The target is a globin from Seminavis robusta.

Target sequence: MSFNSLFDATSYFETVSEVSESWDLVKNTPNHSEILGTHLFRRMYETAPNDVIWKAYSFSREDVEEKSEKFLVFAKRFTRMLDVAVSMLGPDLDTLQEAMYDLGAMHERYEVMPHHYDLMGEALVYALEHVLEPHHYTPATKKAWKELYAFMAENMMEGASDLW

Starting nanobody, numbered sequentially along the chain: QVQLQESGGGLVQAGGSLRLSCAVSGSDFILLEMGWYRQAPGKQREFVASILIPGMIAYRDSVKGRFTISRDNAKNTVYLQMNSLKPEDTAVYYCNAHVLLLGGRPKISSYWGQGTQVTVSS

Co-folded model of the target and the binder:
């Protein structure tokens, strides 16, 4: 098994509960797409300012800071995709696994590299910390999101690699 | 229930230009990967271009630099600007949408328009 916690039934239900409850709180925040997207991209840009991903998305720091229409569209897309992914959490991970595999295969033609998934994952956890109230962003919440994202990223990378 | 309607095809002389449009309804357009494929008589349908978001674009090598895909999320429309057209670009052009996260399957839901004929004369 690639992810010990997610393949343990007890840990799986704990992860689903933490993710689902915290995500509902995020969605209830006014302008959550813009707010989450802003923290996400700021962190990604601060961590890797010269990464090729910025050319691939045609984004600059100014797009994020000035809330360009391009940035707002991407932020909305990202949060909707995440919402759909969370909605696929069910009795098991099969639906999410298939969706992430297909999403990864689609991203291959756009030159998304394995290290971009690591960059995105760190930034997502950072952004959630800045959107959620401190008592709602606990070590358990953080662990749950890291585990879910790692599962998603591994399946996306597997989908991409099968096209090589 | 994604529905796709192509327009903009026609007859043009080699070296000319055409702009194809594809209007999309029945789904959240922002979640769709949009693309163009083409099929010449007796050939298999082939990839031409796709776009996920502005800046995340892919092209078939033979059209790169001549064709430009773009999307207008406010109008739920994708475009293919075709410049420097050659007789070998003659085909029926199909708009395509992939709905990945709503279906989440290896056989992801792929939606196709009825196609628009592009004929490039020498």
């Amino acid at each position: 098994m690639s992810f010990n916690s997610l393949f343990d039934a007890t840990s799986y239900f704990e992860t689903v509960s933490e993710v689902s409850e915290s995500w509902d709180l995020v969605k209830n925040t006014p302008n959550h797409s813009e707010i989450l997207g802003t923290h996400l991209f700021r962190r990604m840009y601060e961590t890797a300012p010269n990464d090729v991903i910025w050319k691939a998305y045609s984004f600059s720091r100014e797009d994020v800071e000035e809330k360009s229409e391009k940035f707002l569209v991407f932020a909305k897309r990202f949060t909707r995709m995440l919402d759909v992914a969370v909605s696929m959490l069910g009795p098991d991970l099969d639906t999410l696994q298939e969706a992430m595999y297909d999403l990864g295969a689609m991203h291959e033609r756009y030159e998304v590299m394995p290290h971009h998934y690591d960059l995105m994952g760190e930034a997502l956890v950072y952004a959630l910390e800045h959107v959620l109230e401190p008592h709602h962003y606990t070590p358990a919440t953080k662990k749950a999101w890291k585990e879910l994202y790692a599962f998603m990223a591994e399946n996306m990378m597997e989908g991409a690699s099968d096209l090589w | 229930q994604v529905q796709l309607q192509e327009s903009g095809g026609g007859l043009v002389q080699a070296g000319g230009s055409l702009r194809l449009s594809c209007a999309v309804s029945g789904s959240d357009f922002i979640l769709l990967e949009m693309g163009w494929y083409r099929q010449a008589p007796g050939k298999q349908r082939e990839f031409v271009a796709s776009i996920l978001i502005p800046g995340m674009i892919a092209y078939r090598d033979s059209v790169k630099g001549r064709f430009t895909i773009s999307r207008d999320n406010a109008k739920n429309t994708v475009y293919l600007q075709m410049n420097s057209l050659k007789p070998e670009d003659t085909a029926v052009y199909y708009c395509n949408a992939h709905v990945l996260l709503l279906g989440g399957r290896p056989k992801i839901s792929s939606y196709w328009g009825q196609g628009t004929q592009v004929t490039v004369s020498s």

All structures and outcomes here come from computation, and none has been measured in the laboratory.

What does L52→S + G104→L do to the binder, whose L52 in CDR2 lies against target R77, M106, H107 and Y110, and whose G104 in CDR3 grazes target T95?

The pair is predicted to weaken binding greatly, and no reliable pose emerges. Serine may be too small and polar to replace leucine's packing, though either replacement could be responsible. The starting design remains the parent sequence.

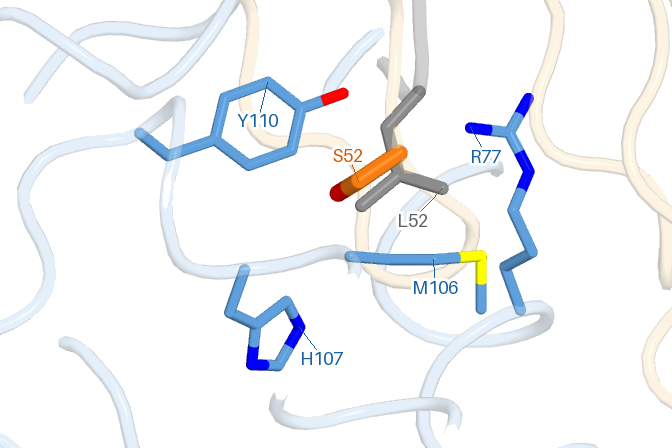
L52→S is shown with the old side chain in gray, the new one in orange, and target R77, M106, H107 and Y110 in blue. In every panel, a dashed line is a polar contact in that particular model; the text follows the consensus of the predictions, so the two can differ.

How does P54→I + L102→R fare, when binder P54 only brushes target Y57 and binder L102 has no lasting contact?

Predicted affinity is higher, and both replacements enter the parent sequence. The pose shifts: I54 lightly touches target Y57, F59, F74 and H107, while R102 sits near the like-charged target R80. Binder L32 gains target M81 and M106, and binder Y37 hydrogen-bonds to target R109, although binder D28 loses its salt bridge to target R80. The new seating may explain the gain, which belongs to neither replacement separately.

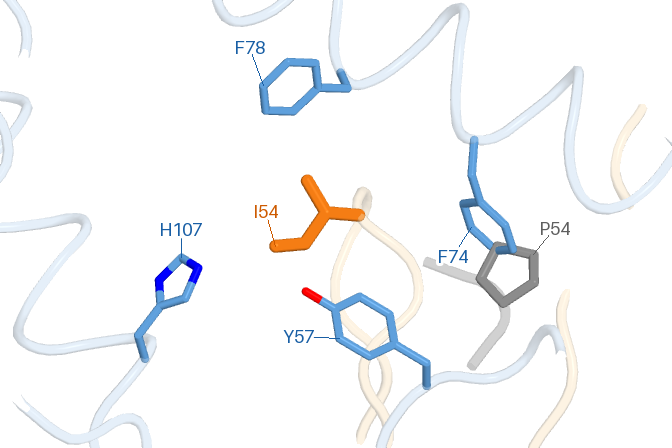
P54→I appears beside target Y57, F74, F78 and H107, with the old binder laid onto the new pose.

Binder A58 rests on target R109 and Y110, and binder R102 lies near target R80. What follows from A58→W + R102→D?

This variant is expected to be a much weaker binder and cannot be placed with confidence. Aspartate should suit a nearby arginine, so crowding by tryptophan is the more plausible cause, though the trial does not separate them.

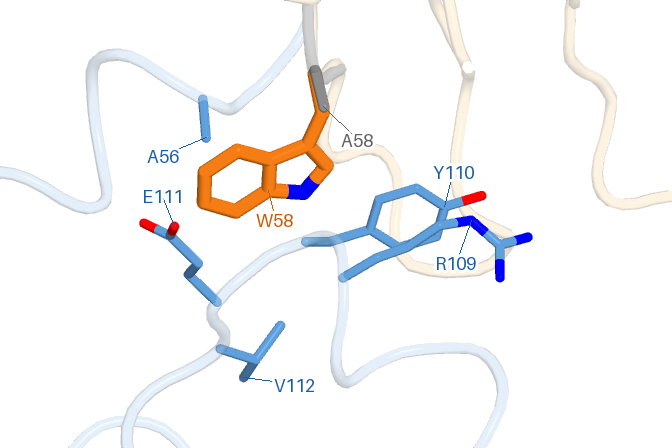
A58→W is drawn with target A56, R109, Y110, E111 and V112.

What happens with G55→Q, where the binder's glycine hydrogen-bonds through its backbone to target S58?

The replacement is predicted to strengthen binding and is carried forward. Q55 keeps those bonds, adds one to the backbone of target K70, and lies against target V73 and F74. Binder I53 also gains a backbone hydrogen bond to target R77. Glutamine's length and polar tip probably let it bridge the target's loop and helix.

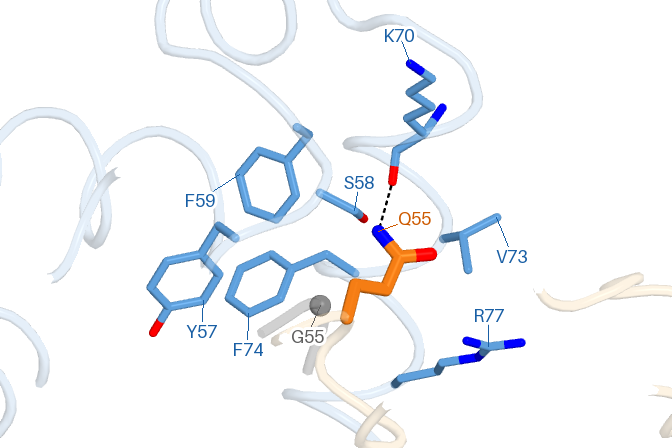
G55→Q is shown among target S58, K70, V73, F74 and R77.

Binder I53 contacts target R77, and binder I54 now rests on target F74. What does I53→L + I54→E bring?

The modelled interface deteriorates sharply. L53 lies against target F74 and R77, but E54 finds no stable partner, and the shifted pose loses the contacts that binder L32 and Y37 had gained. A charge probably suits this aromatic patch poorly, although L53 may contribute.

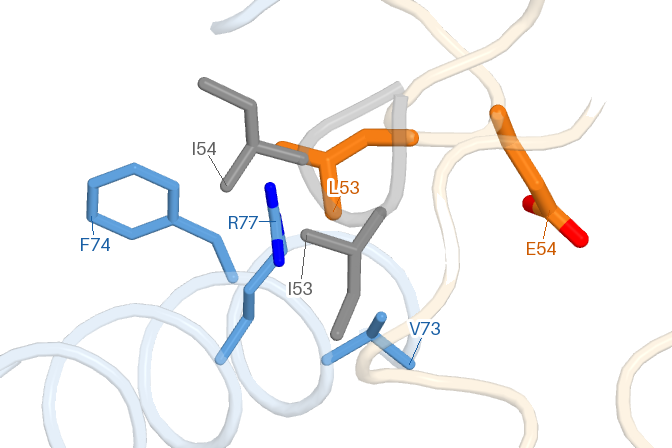
I53→L + I54→E appears with target V73, F74 and R77, the old binder laid onto the new pose.

What is the effect of L52→P, given that the binder's leucine nestles against target M106, H107 and Y110?

Predicted affinity is far lower, with no dependable pose. Proline, like the earlier serine, lacks leucine's nonpolar reach, and it may also distort CDR2.

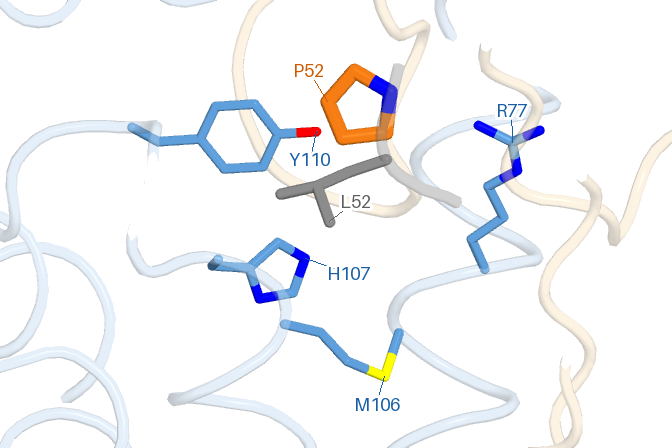
L52→P is drawn beside target R77, M106, H107 and Y110.

Binder Q55 hydrogen-bonds to target S58 and K70 and touches target V73 and F74. How does Q55→P compare?

It is predicted to diminish binding. P55 keeps the backbone-to-backbone bond with target S58 and contacts target S58, F59 and F74, but the other hydrogen bonds disappear. Proline has neither a backbone NH nor a polar side chain, which likely explains the loss.

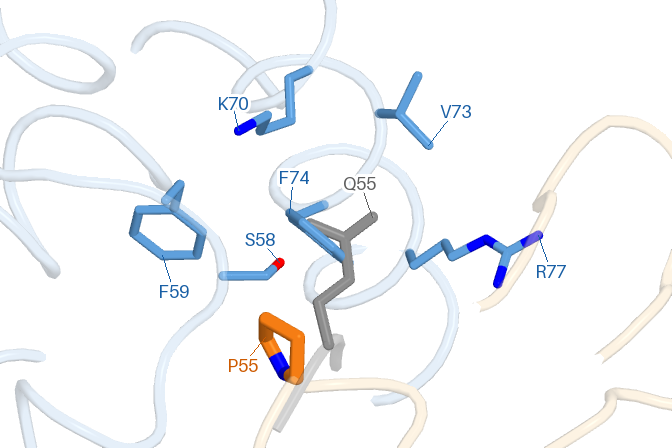
Q55→P is shown with target S58, F59, K70, V73 and F74.

What comes of L32→R in the binder's CDR1, where leucine meets target M81 and M106?

A much weaker binder is expected, and its placement is uncertain. The methionines offer a nonpolar surface that probably cannot compensate for burying arginine's charge.

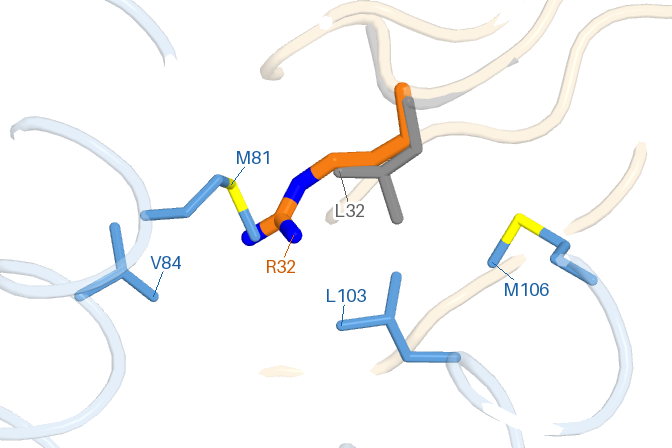
L32→R appears near target M81, V84, L103 and M106, with the variant laid onto the earlier pose.

Binder I54 leans on target F74. What does its isomer do in I54→L?

The replacement is predicted to weaken binding severely. With no trustworthy pose, contacts cannot explain this, but the site may depend on exactly where the side chain branches.

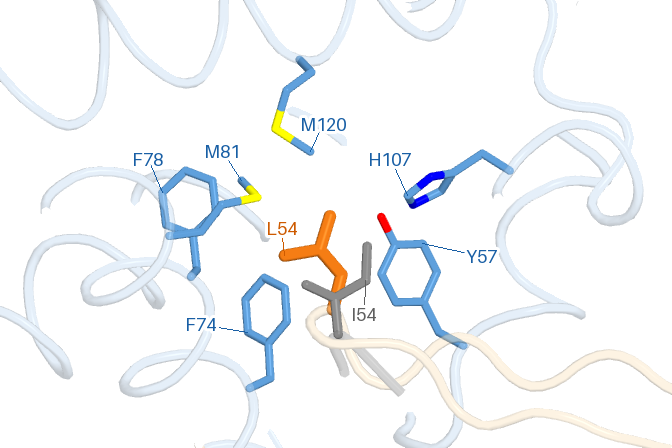
I54→L is drawn among target Y57, F74, F78, M81 and H107.

How does S50→K turn out, when the binder's serine hydrogen-bonds to target Y110?

Predicted affinity is much lower, and no clear binding mode emerges. Lysine may be too long for this spot and would bring positive charge near target R109.

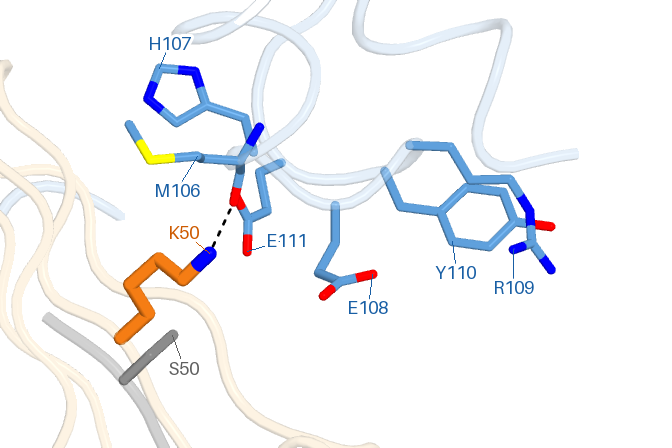
S50→K is shown beside target M106, H107, R109 and Y110.

In CDR3, binder P106 sits against target M88 and T95. What results from P106→S?

The modelled interface deteriorates. S106 only skims those residues, while binder R105 loses target T95 and binder I108 loses target A99. Proline's ring probably both supplies nonpolar contact and holds its neighbours in place.

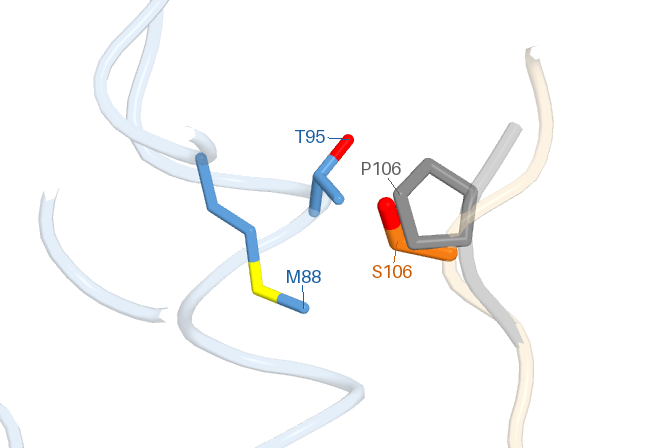
P106→S appears with target M88 and T95.

What does I53→F change, where the binder's isoleucine touches target R77 and bonds to it through the backbone?

It is predicted to boost binding and joins the parent sequence. F53 still lies along target R77 and now reaches target M81 and L103. Binder I54 gains target F78, while binder Q55 gains target F59 but loses its bond to target K70. The larger ring appears to fill nonpolar space beyond isoleucine's reach.

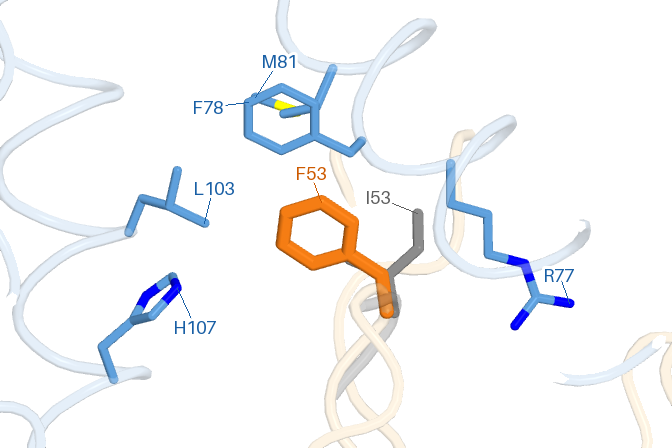
I53→F is drawn among target R77, F78, M81, L103 and H107.

With binder I54 now touching target F74 and F78, what is the effect of I54→V?

The variant is expected to be a far weaker binder, with no convincing pose. Valine keeps isoleucine's branching but is shorter. Together with the leucine trial, this suggests that both length and shape matter here.

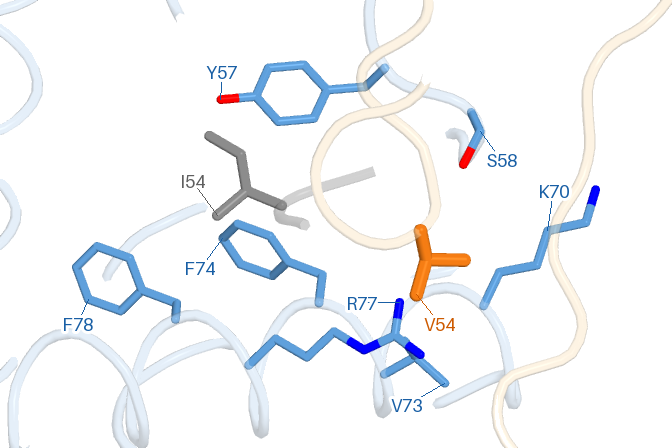
I54→V is shown near target Y57, F74, R77 and F78, with the variant laid onto the earlier pose.

Binder F53 contacts target R77, M81 and L103, while binder I57 pairs backbones with target A56 and touches target S58. What follows from F53→H + I57→L?

The pair is predicted to diminish binding greatly. H53 hydrogen-bonds to target R77 and meets target F74, but leaves target M81 and L103. L57 loses the backbone pairing and merely grazes target A56 and Y110. Lost nonpolar packing, a loosened loop or both could account for this.

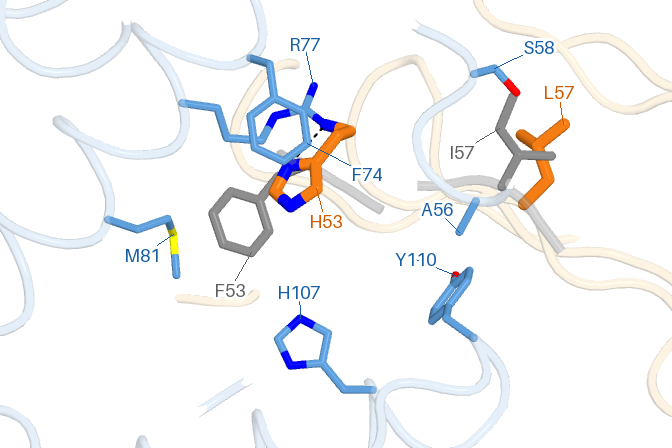
F53→H + I57→L appears with target A56, S58, F74, R77, M81 and Y110.

What happens with L32→F, when the binder's leucine currently rests on target M106?

Predicted affinity is far lower. F32 touches target M81 as well as M106, but binder I54, Q55 and R105 lose interactions with target F78, V73 and T95, respectively. The bulkier ring may gain its contact by disturbing the fit elsewhere.

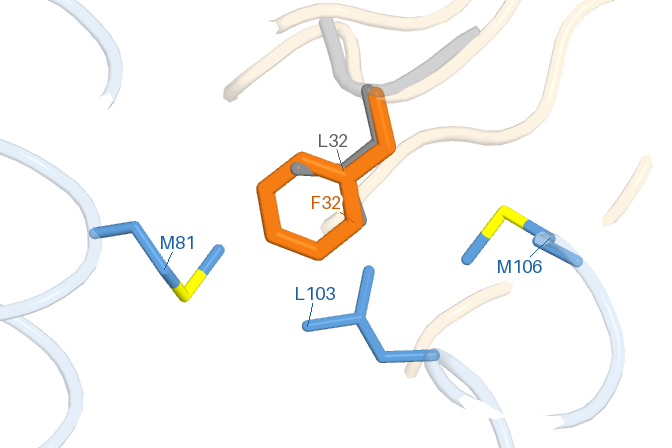
L32→F is drawn beside target M81, L103 and M106.

Binder S50 hydrogen-bonds to target Y110, and binder R105 both touches and hydrogen-bonds to target T95. How does S50→F + R105→T fare?

Binding is predicted to weaken sharply, and the pose is unresolved. Phenylalanine, like lysine, may overfill position 50, while threonine may fall short of target T95. The trial leaves their shares unknown.

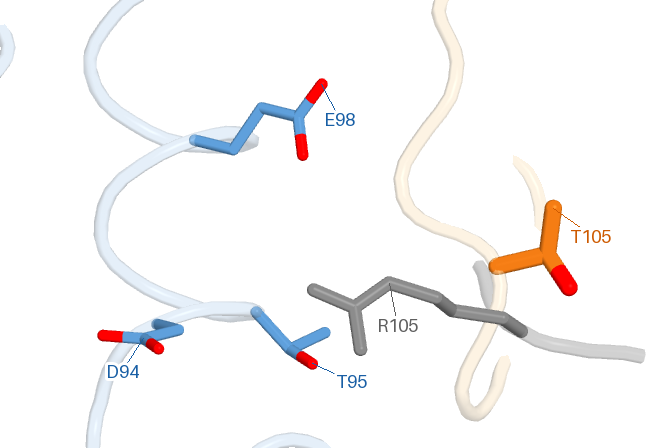
R105→T is shown with target D94, T95 and E98.

What does Q55→G + H98→Y do, when binder Q55 hydrogen-bonds to target S58 and R77 and touches target F59, V73 and F74, and binder H98 meets target M106?

The modelled interface deteriorates markedly. G55 retains only the backbone bonds to target S58, Y98 still meets target M106, and binder I108 loses target L103. Removing glutamine's contacts probably hurts, in line with the G55→Q trial, though tyrosine may add to the cost.

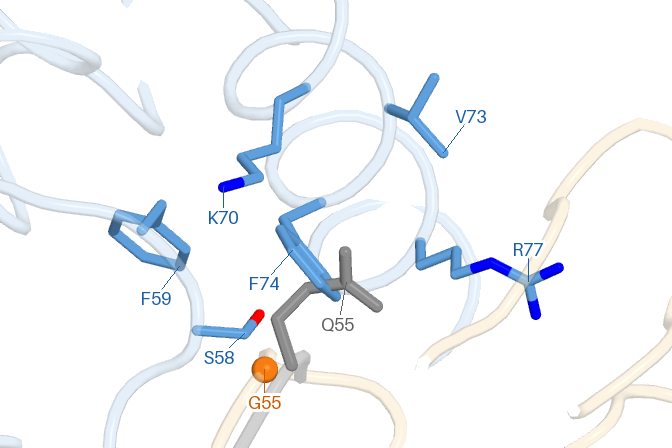
Q55→G appears among target S58, F59, V73, F74 and R77.

The best design overall carries I53→F + P54→I + G55→Q + L102→R. Its interface is modelled with confidence, and it is expected to be a much stronger binder than the starting nanobody.

Final sequence: QVQLQESGGGLVQAGGSLRLSCAVSGSDFILLEMGWYRQAPGKQREFVASILFIQMIAYRDSVKGRFTISRDNAKNTVYLQMNSLKPEDTAVYYCNAHVLLRGGRPKISSYWGQGTQVTVSS

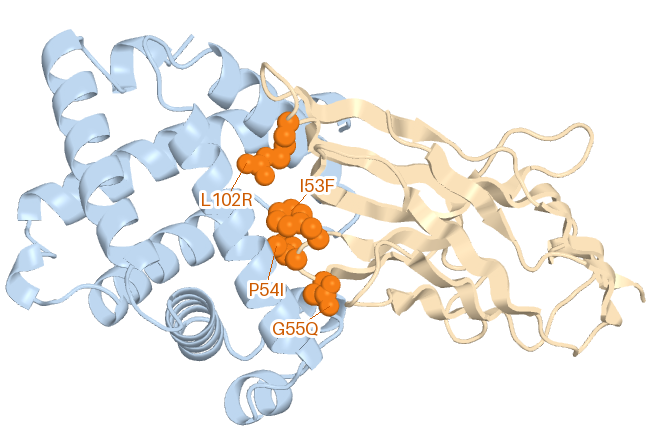
The final complex is shown with the target in pale blue, the binder in pale orange, and side chains that differ from the start as orange spheres.

Against this globin, the predictions favor a closely fitted, largely nonpolar CDR2. They prefer leucine at binder position 52 against target M106, H107 and Y110, phenylalanine at 53 reaching target M81 and L103, and specifically isoleucine at 54 against target F74 and F78. Glutamine at 55 adds packing and hydrogen bonds, while the backbones of binder Q55 and I57 pair with target S58 and A56.

Around this core, they favor leucine at binder position 32, proline at 106 against target M88 and T95, and probably small residues at 50 and 58 beside target Y110. They disfavor charge at 32 and probably 54, extra bulk at 32 or 50, and proline at 52 or 55. At position 54, even isoleucine's close relatives leucine and valine are predicted to weaken binding greatly.